Client: A phenylalanine in one of the target's loops has several nanobody side chains gathered around it. The target is a DUF302 domain-containing protein from Actinomycetota.

Target sequence: MEYSYRRVATNGFERIREAIEREVPLHGFAVAGVHDLQATLAAKGFPIQPLCIYELVLDSELSGQDGIALLTPCRLHVYVEEGEVWVGAIRPTLMALMFPEARIEVLASKVEERVVGLVDSAVA

Starting nanobody: QVQLQESGGGLVQAGGSLRLSCAASGRTYILDELGWFRQAPGKEREFVAAINVVLGTTNYADSVKGRFTISRDNAKNTVYLQMNSLKPEDTAVYYCAAVEYLQSGDVEFYWGQGTQVTVSS

How do they fit together?

Consultant: The structures and outcomes here are all computed, and no affinity is measured. With each chain numbered sequentially, that phenylalanine is F46, surrounded by binder E33, F37, F47, A50, V99 and F109. CDR2 lies against the target's strands, while CDR3 reaches the helix bearing L37, T40, L41 and K44. This design is our initial baseline.

Client: What happens with D32→L + T57→I?

Consultant: Predicted affinity falls sharply. In the baseline, D32 in CDR1 forms a salt bridge with target R75, and T57 in CDR2 rests against target Y79 and E81. Leucine cannot supply that charge pairing, but the variant has no reliable modelled pose, so the cause is uncertain.

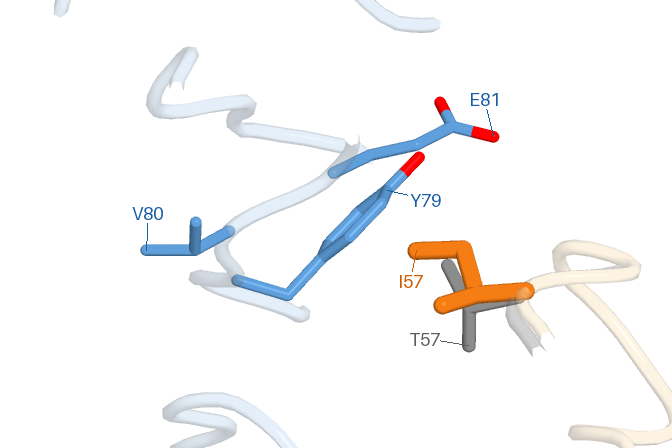
T57→I is overlaid on the earlier design's pose near target Y79, V80 and E81, with the old side chain gray, the new one orange and target residues blue. These views use one predicted model apiece and draw its polar contacts as dashes; the text follows the consensus of the predictions, so the two can differ.

Client: And L55→I + Y101→E?

Consultant: This pair is predicted to be severely damaging. L55 in CDR2 touches target L51, H77 and Y79. Y101 in CDR3 lies against target L37, L41, L51 and I53, its backbone hydrogen-bonding to R75. Placing a charge among those hydrophobic residues might be costly, though no dependable pose shows where either new side chain goes.

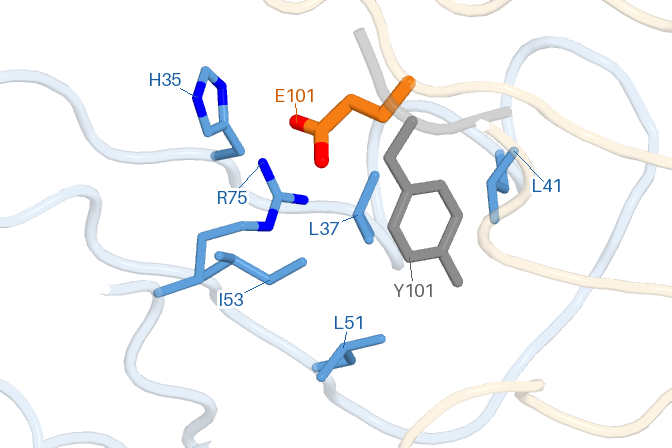
Y101→E is shown with target L37, L41, L51, I53 and R75.

Client: What about L55→I + F109→M?

Consultant: The variant is predicted to bind far more weakly. I55 keeps target H77 and Y79 but loses L51, while M109 in CDR3 meets target K44 and F46 as the phenylalanine does. Binder V99 gains target L41, but the backbone hydrogen bonds from Y101 to target R75 and Q103 to target H35 disappear, suggesting that CDR3 is unsettled.

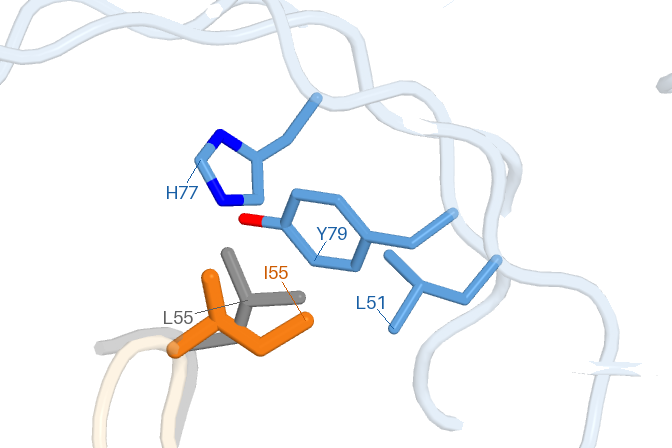
L55→I is shown with target L51, H77 and Y79.

Client: How does L55→W + L102→H fare?

Consultant: Predicted affinity rises, and this becomes the baseline. W55 gives up target L51 but keeps H77 and Y79, extends to S4, R6, G88 and A89, and hydrogen-bonds to H77. A broad ring with an NH donor plausibly suits this stretch of sheet. Binder position 102 only grazes the target before and after, although its contribution cannot be separated.

Elsewhere, binder Q103 gains target P73 and F109 gains L41. Binder N59 moves its hydrogen bond from the backbone of target Q49 to that of P47, while F47 leaves target F46 and D106 loses its salt bridge to target K44.

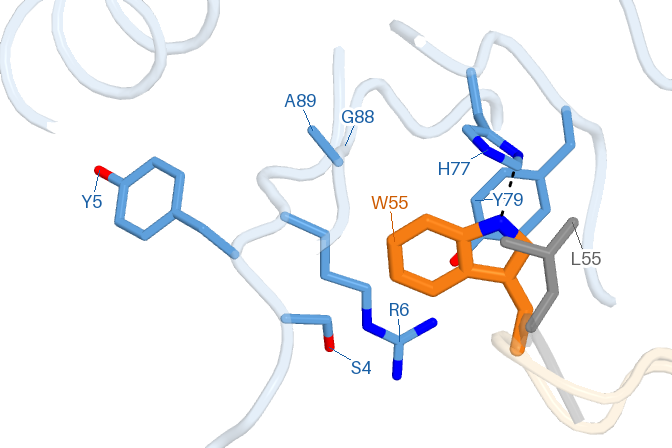
L55→W is shown with target S4, R6, H77, Y79, G88 and A89.

Client: From there, what does W55→H + S104→L do?

Consultant: It is predicted to diminish binding greatly. The smaller histidine retains only target H77 and Y79, without the hydrogen bond. L104 in CDR3 skims target H35, as the serine does, along with E55, and binder Q103 loses its backbone bond to H35. Reduced coverage of the sheet is one likely cost.

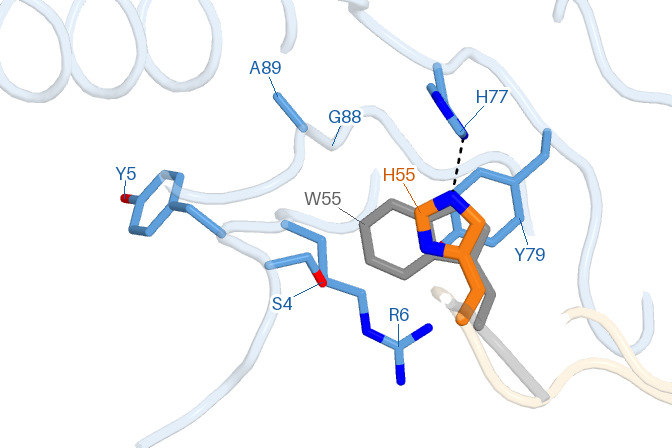
W55→H is shown with target S4, R6, H77, Y79, G88 and A89.

Client: And Q103→K + F109→I?

Consultant: Predicted affinity drops steeply. K103 preserves the backbone bond to target H35 and the contact with P73, but no longer lies against E55. I109 keeps target K44 and F46 and loses L41, perhaps because it lacks the ring's reach. Binder E33 gains target I48. These modest shifts do not fully explain such a large fall.

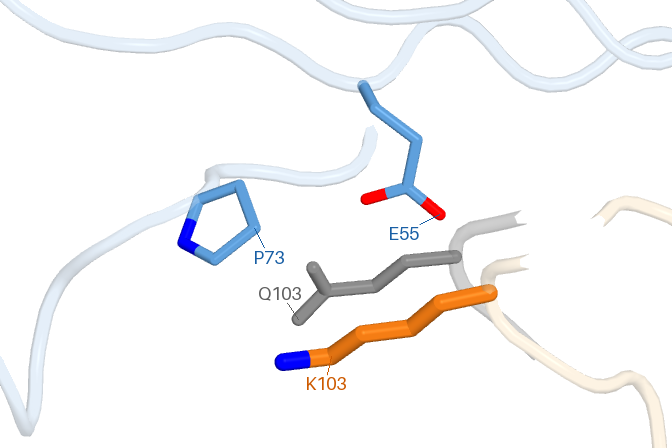
Q103→K is shown with target E55 and P73.

Client: What about A50→M + W55→Q, both in CDR2?

Consultant: They are predicted to be highly damaging, and no trustworthy pose emerges. A50 sits against target F46, where methionine may be too long. Glutamine at binder position 55 can donate a hydrogen bond but lacks tryptophan's flat surface. Either change could be responsible.

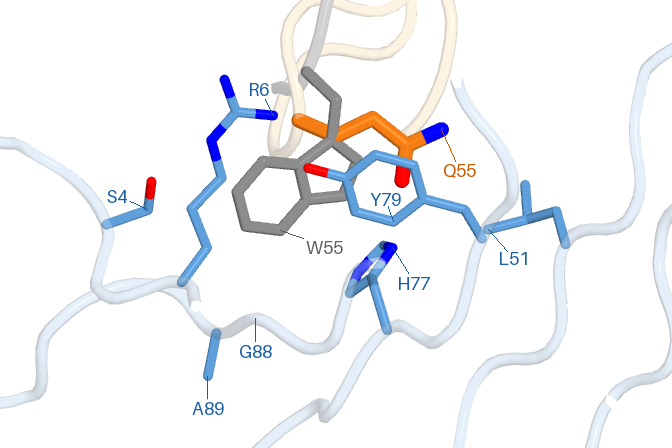
W55→Q is shown with target S4, R6, H77, Y79, G88 and A89.

Client: How about G35→V + V99→L?

Consultant: This variant is predicted to bind much more weakly. Binder G35 in CDR1 just brushes target F46, and V99 in CDR3 contacts L41 and F46. Both mutations add bulk near the same ring, so crowding is plausible, but the modelled placement is too uncertain to confirm it.

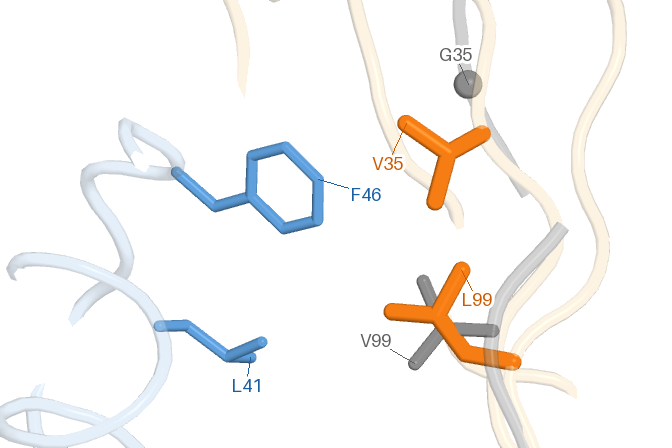
V99→L and G35→V are shown with target L41 and F46.

Client: What comes of Y29→D + G105→N?

Consultant: Predicted affinity falls a long way. Y29 in CDR1 touches target M98, whereas aspartate finds no stable partner. N105 in CDR3 replaces glycine's backbone bond to target H35 with a contact there and a bond to the D36 backbone. Binder Y101 and Q103 lose their backbone bonds, and Q103 leaves target P73. The loop may depend on glycine's flexibility.

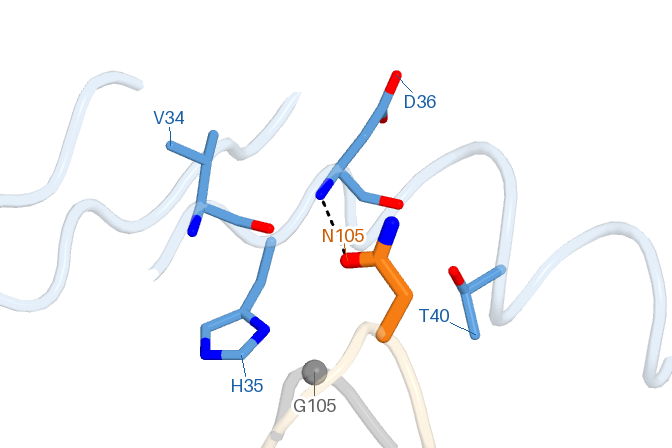
G105→N is shown with target V34, H35, D36 and T40.

Client: And Y29→N + Y101→W?

Consultant: The combination is predicted to diminish binding substantially. N29 also lets go of target M98. W101 keeps target L37 but trades L41, L51, I53 and the R75 bond for H35 and T40, suggesting that the larger ring does not fit where tyrosine sits. Binder E33 picks up target I48.

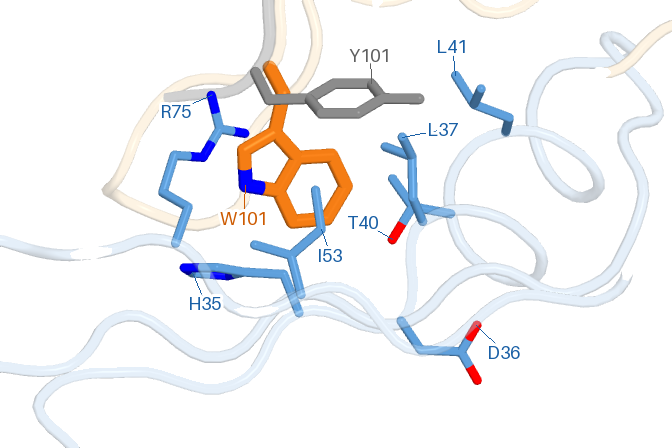
Y101→W is shown with target H35, L37, T40, L41, I53 and R75.

Client: What does G105→V + F109→L give?

Consultant: Much weaker predicted binding. V105 lacks the backbone bond to target H35 and only skirts H35 and T40. L109 loses target L41 and hardly reaches K44 or F46. Binder Y101 also shifts from target L41, L51 and I53 to hydrogen-bond with H35. Although E33 gains target I48, CDR3 appears less well seated against the helix.

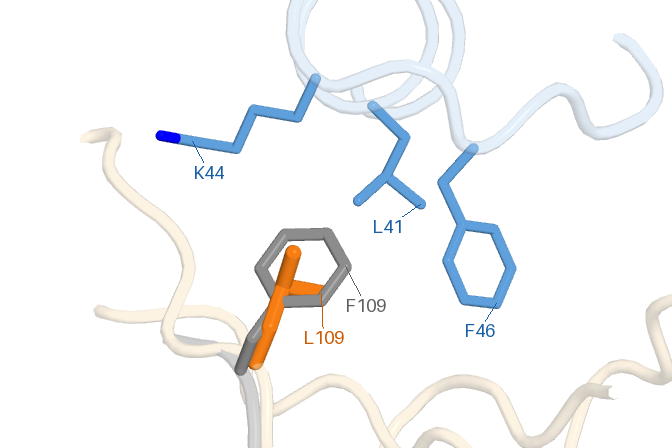
F109→L is shown with target L41, K44 and F46.

Client: What about E33→F + W55→I?

Consultant: Predicted affinity declines heavily, with no credible pose to inspect. E33 in CDR1 lies against target F46, and a rigid ring may not fit that space. Isoleucine at binder position 55 cannot make tryptophan's hydrogen bond to target H77 and would presumably cover less of the sheet.

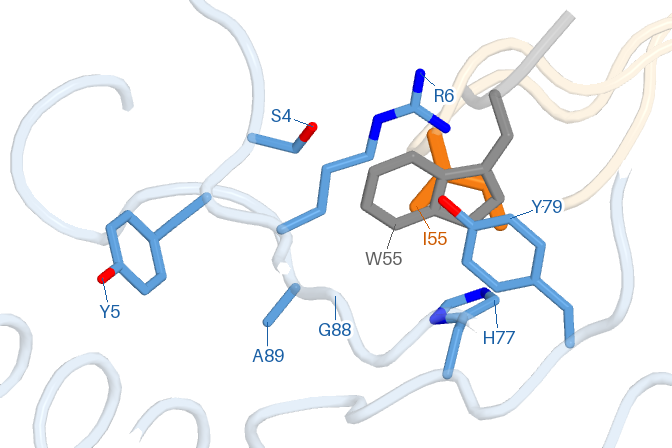
W55→I is shown with target S4, R6, H77, Y79, G88 and A89.

Client: And G35→L + Y101→M?

Consultant: These are predicted to be very damaging together. L35 makes no lasting target contact, and M101 lies against target H35, L37 and T40, losing L41, L51, I53 and the R75 bond. Binder N59 regains the backbone of target Q49, but E33 and A50 lose target F46, and framework F37 loses G45. The added leucine may disturb the cradle around F46.

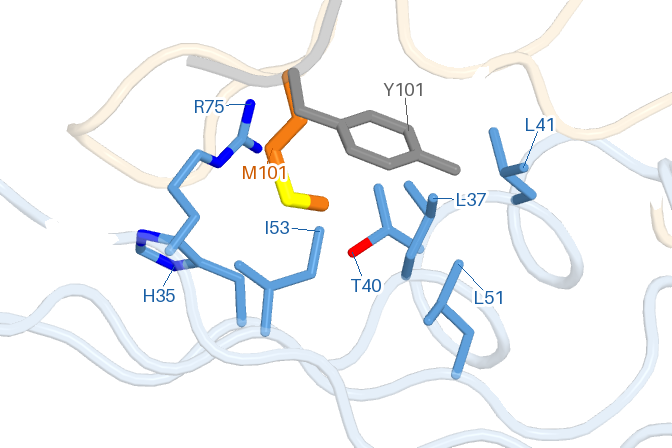
Y101→M is shown with target H35, L37, T40, L41, L51, I53 and R75.

Client: How does E33→W + F109→P do?

Consultant: It is predicted to bind far more weakly, and its pose is unresolved. Both original side chains touch target F46. Tryptophan could crowd that residue, while proline removes the ring spanning target L41, K44 and F46 and constrains the CDR3 backbone.

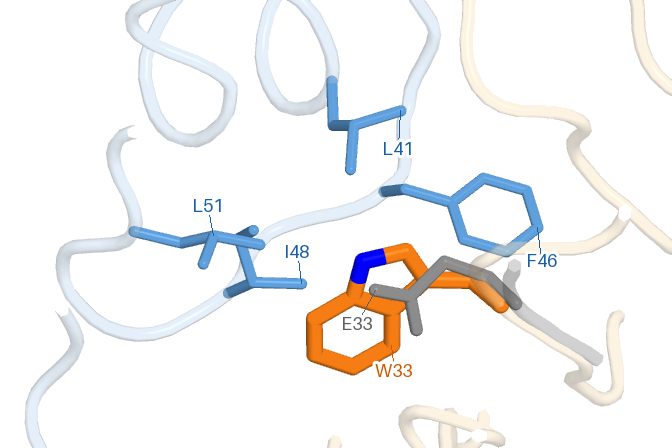
E33→W is shown with target L41, F46, I48 and L51.

Client: What happens with L34→F + Y101→S?

Consultant: This pair is predicted to boost binding, and it becomes the baseline. Position 34 in CDR1 only brushes target F46 with either side chain. S101 gives up tyrosine's hydrophobic contacts and hydrogen-bonds to target R75, while binder E33 gains target I48.

The contacts alone do not explain the gain. A small polar residue may fit comfortably beside R75, or F34 may support the loops from within. Neither mutation is tested alone.

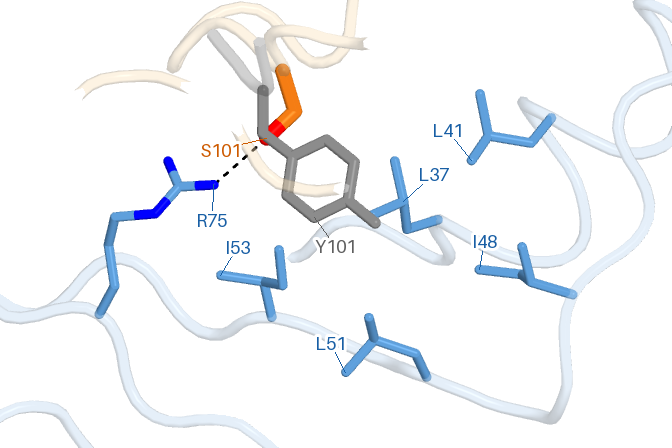
Y101→S is shown with target L37, L41, L51, I53 and R75.

Client: And S101→E + Q103→S?

Consultant: They are predicted to be tolerated, with little change, so the baseline stays. E101 forms a salt bridge with target R75 and touches H35 and L37, but also approaches the like-charged E55. S103 keeps the backbone bond to target H35 and loses P73. Gains and costs may cancel. Evidently, glutamate at 101 can be accommodated in this background, despite the earlier result alongside L55→I.

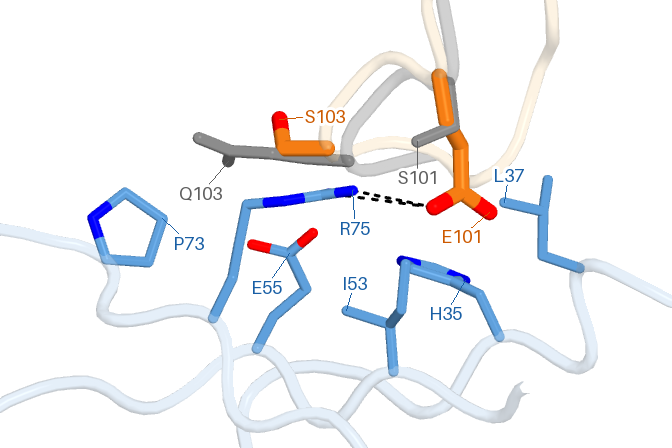
S101→E and Q103→S are shown with target H35, L37, E55, P73 and R75.

Client: What about D32→R + F34→Y?

Consultant: Predicted affinity falls. R32 replaces the salt bridge to target R75 with a nearby positive charge, and binder S101 loses its hydrogen bond to that arginine. Y34 stays as marginal to target F46 as the phenylalanine. Repulsion is the likeliest explanation, though the tyrosine may contribute.

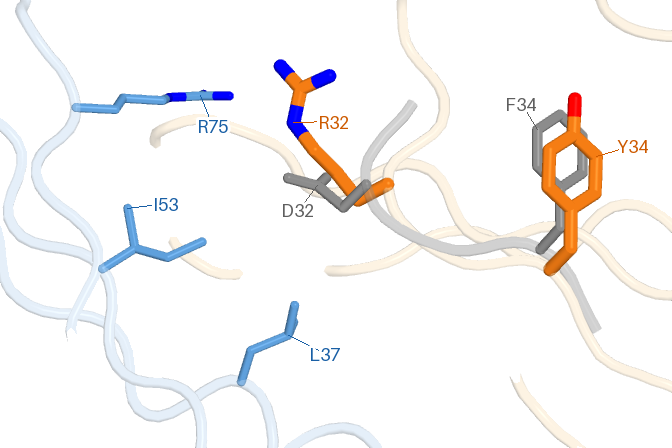
D32→R and F34→Y are shown with target L37, I53 and R75.

Client: Which design comes out best overall?

Consultant: The one carrying L34→F + L55→W + Y101→S + L102→H. It is predicted to bind more tightly than the start, with a confidently modelled interface.

Final sequence: QVQLQESGGGLVQAGGSLRLSCAASGRTYILDEFGWFRQAPGKEREFVAAINVVWGTTNYADSVKGRFTISRDNAKNTVYLQMNSLKPEDTAVYYCAAVESHQSGDVEFYWGQGTQVTVSS

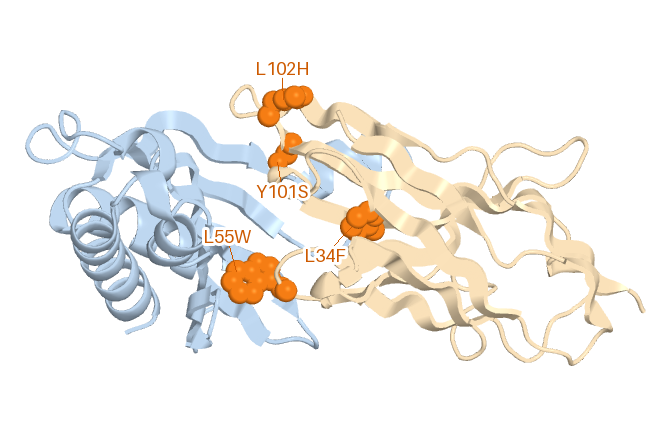
The whole final complex is shown with the target pale blue, the binder pale orange and the side chains that differ from the start as orange spheres.

Client: So what does this target want from a binder?

Consultant: The predictions favor a close-fitting cradle for target F46, made from binder E33, F37, A50, V99 and F109, with F109 and V107 also covering the helix at L41 and K44. They favor tryptophan at binder position 55, spread across the sheet and bonded to target H77. Target R75 suits an acidic partner at 32 and, alongside F34, serine or glutamate at 101. Target H35 is held through the CDR3 backbone, with glycine retained at 105.

The predictions argue against extra bulk at binder positions 33, 35, 50 and 99, smaller residues at 55, losing the rings at 29 and 109, tryptophan or methionine at 101, and positive charge beside target R75. Because every variant pairs mutations, each single-position preference remains an inference.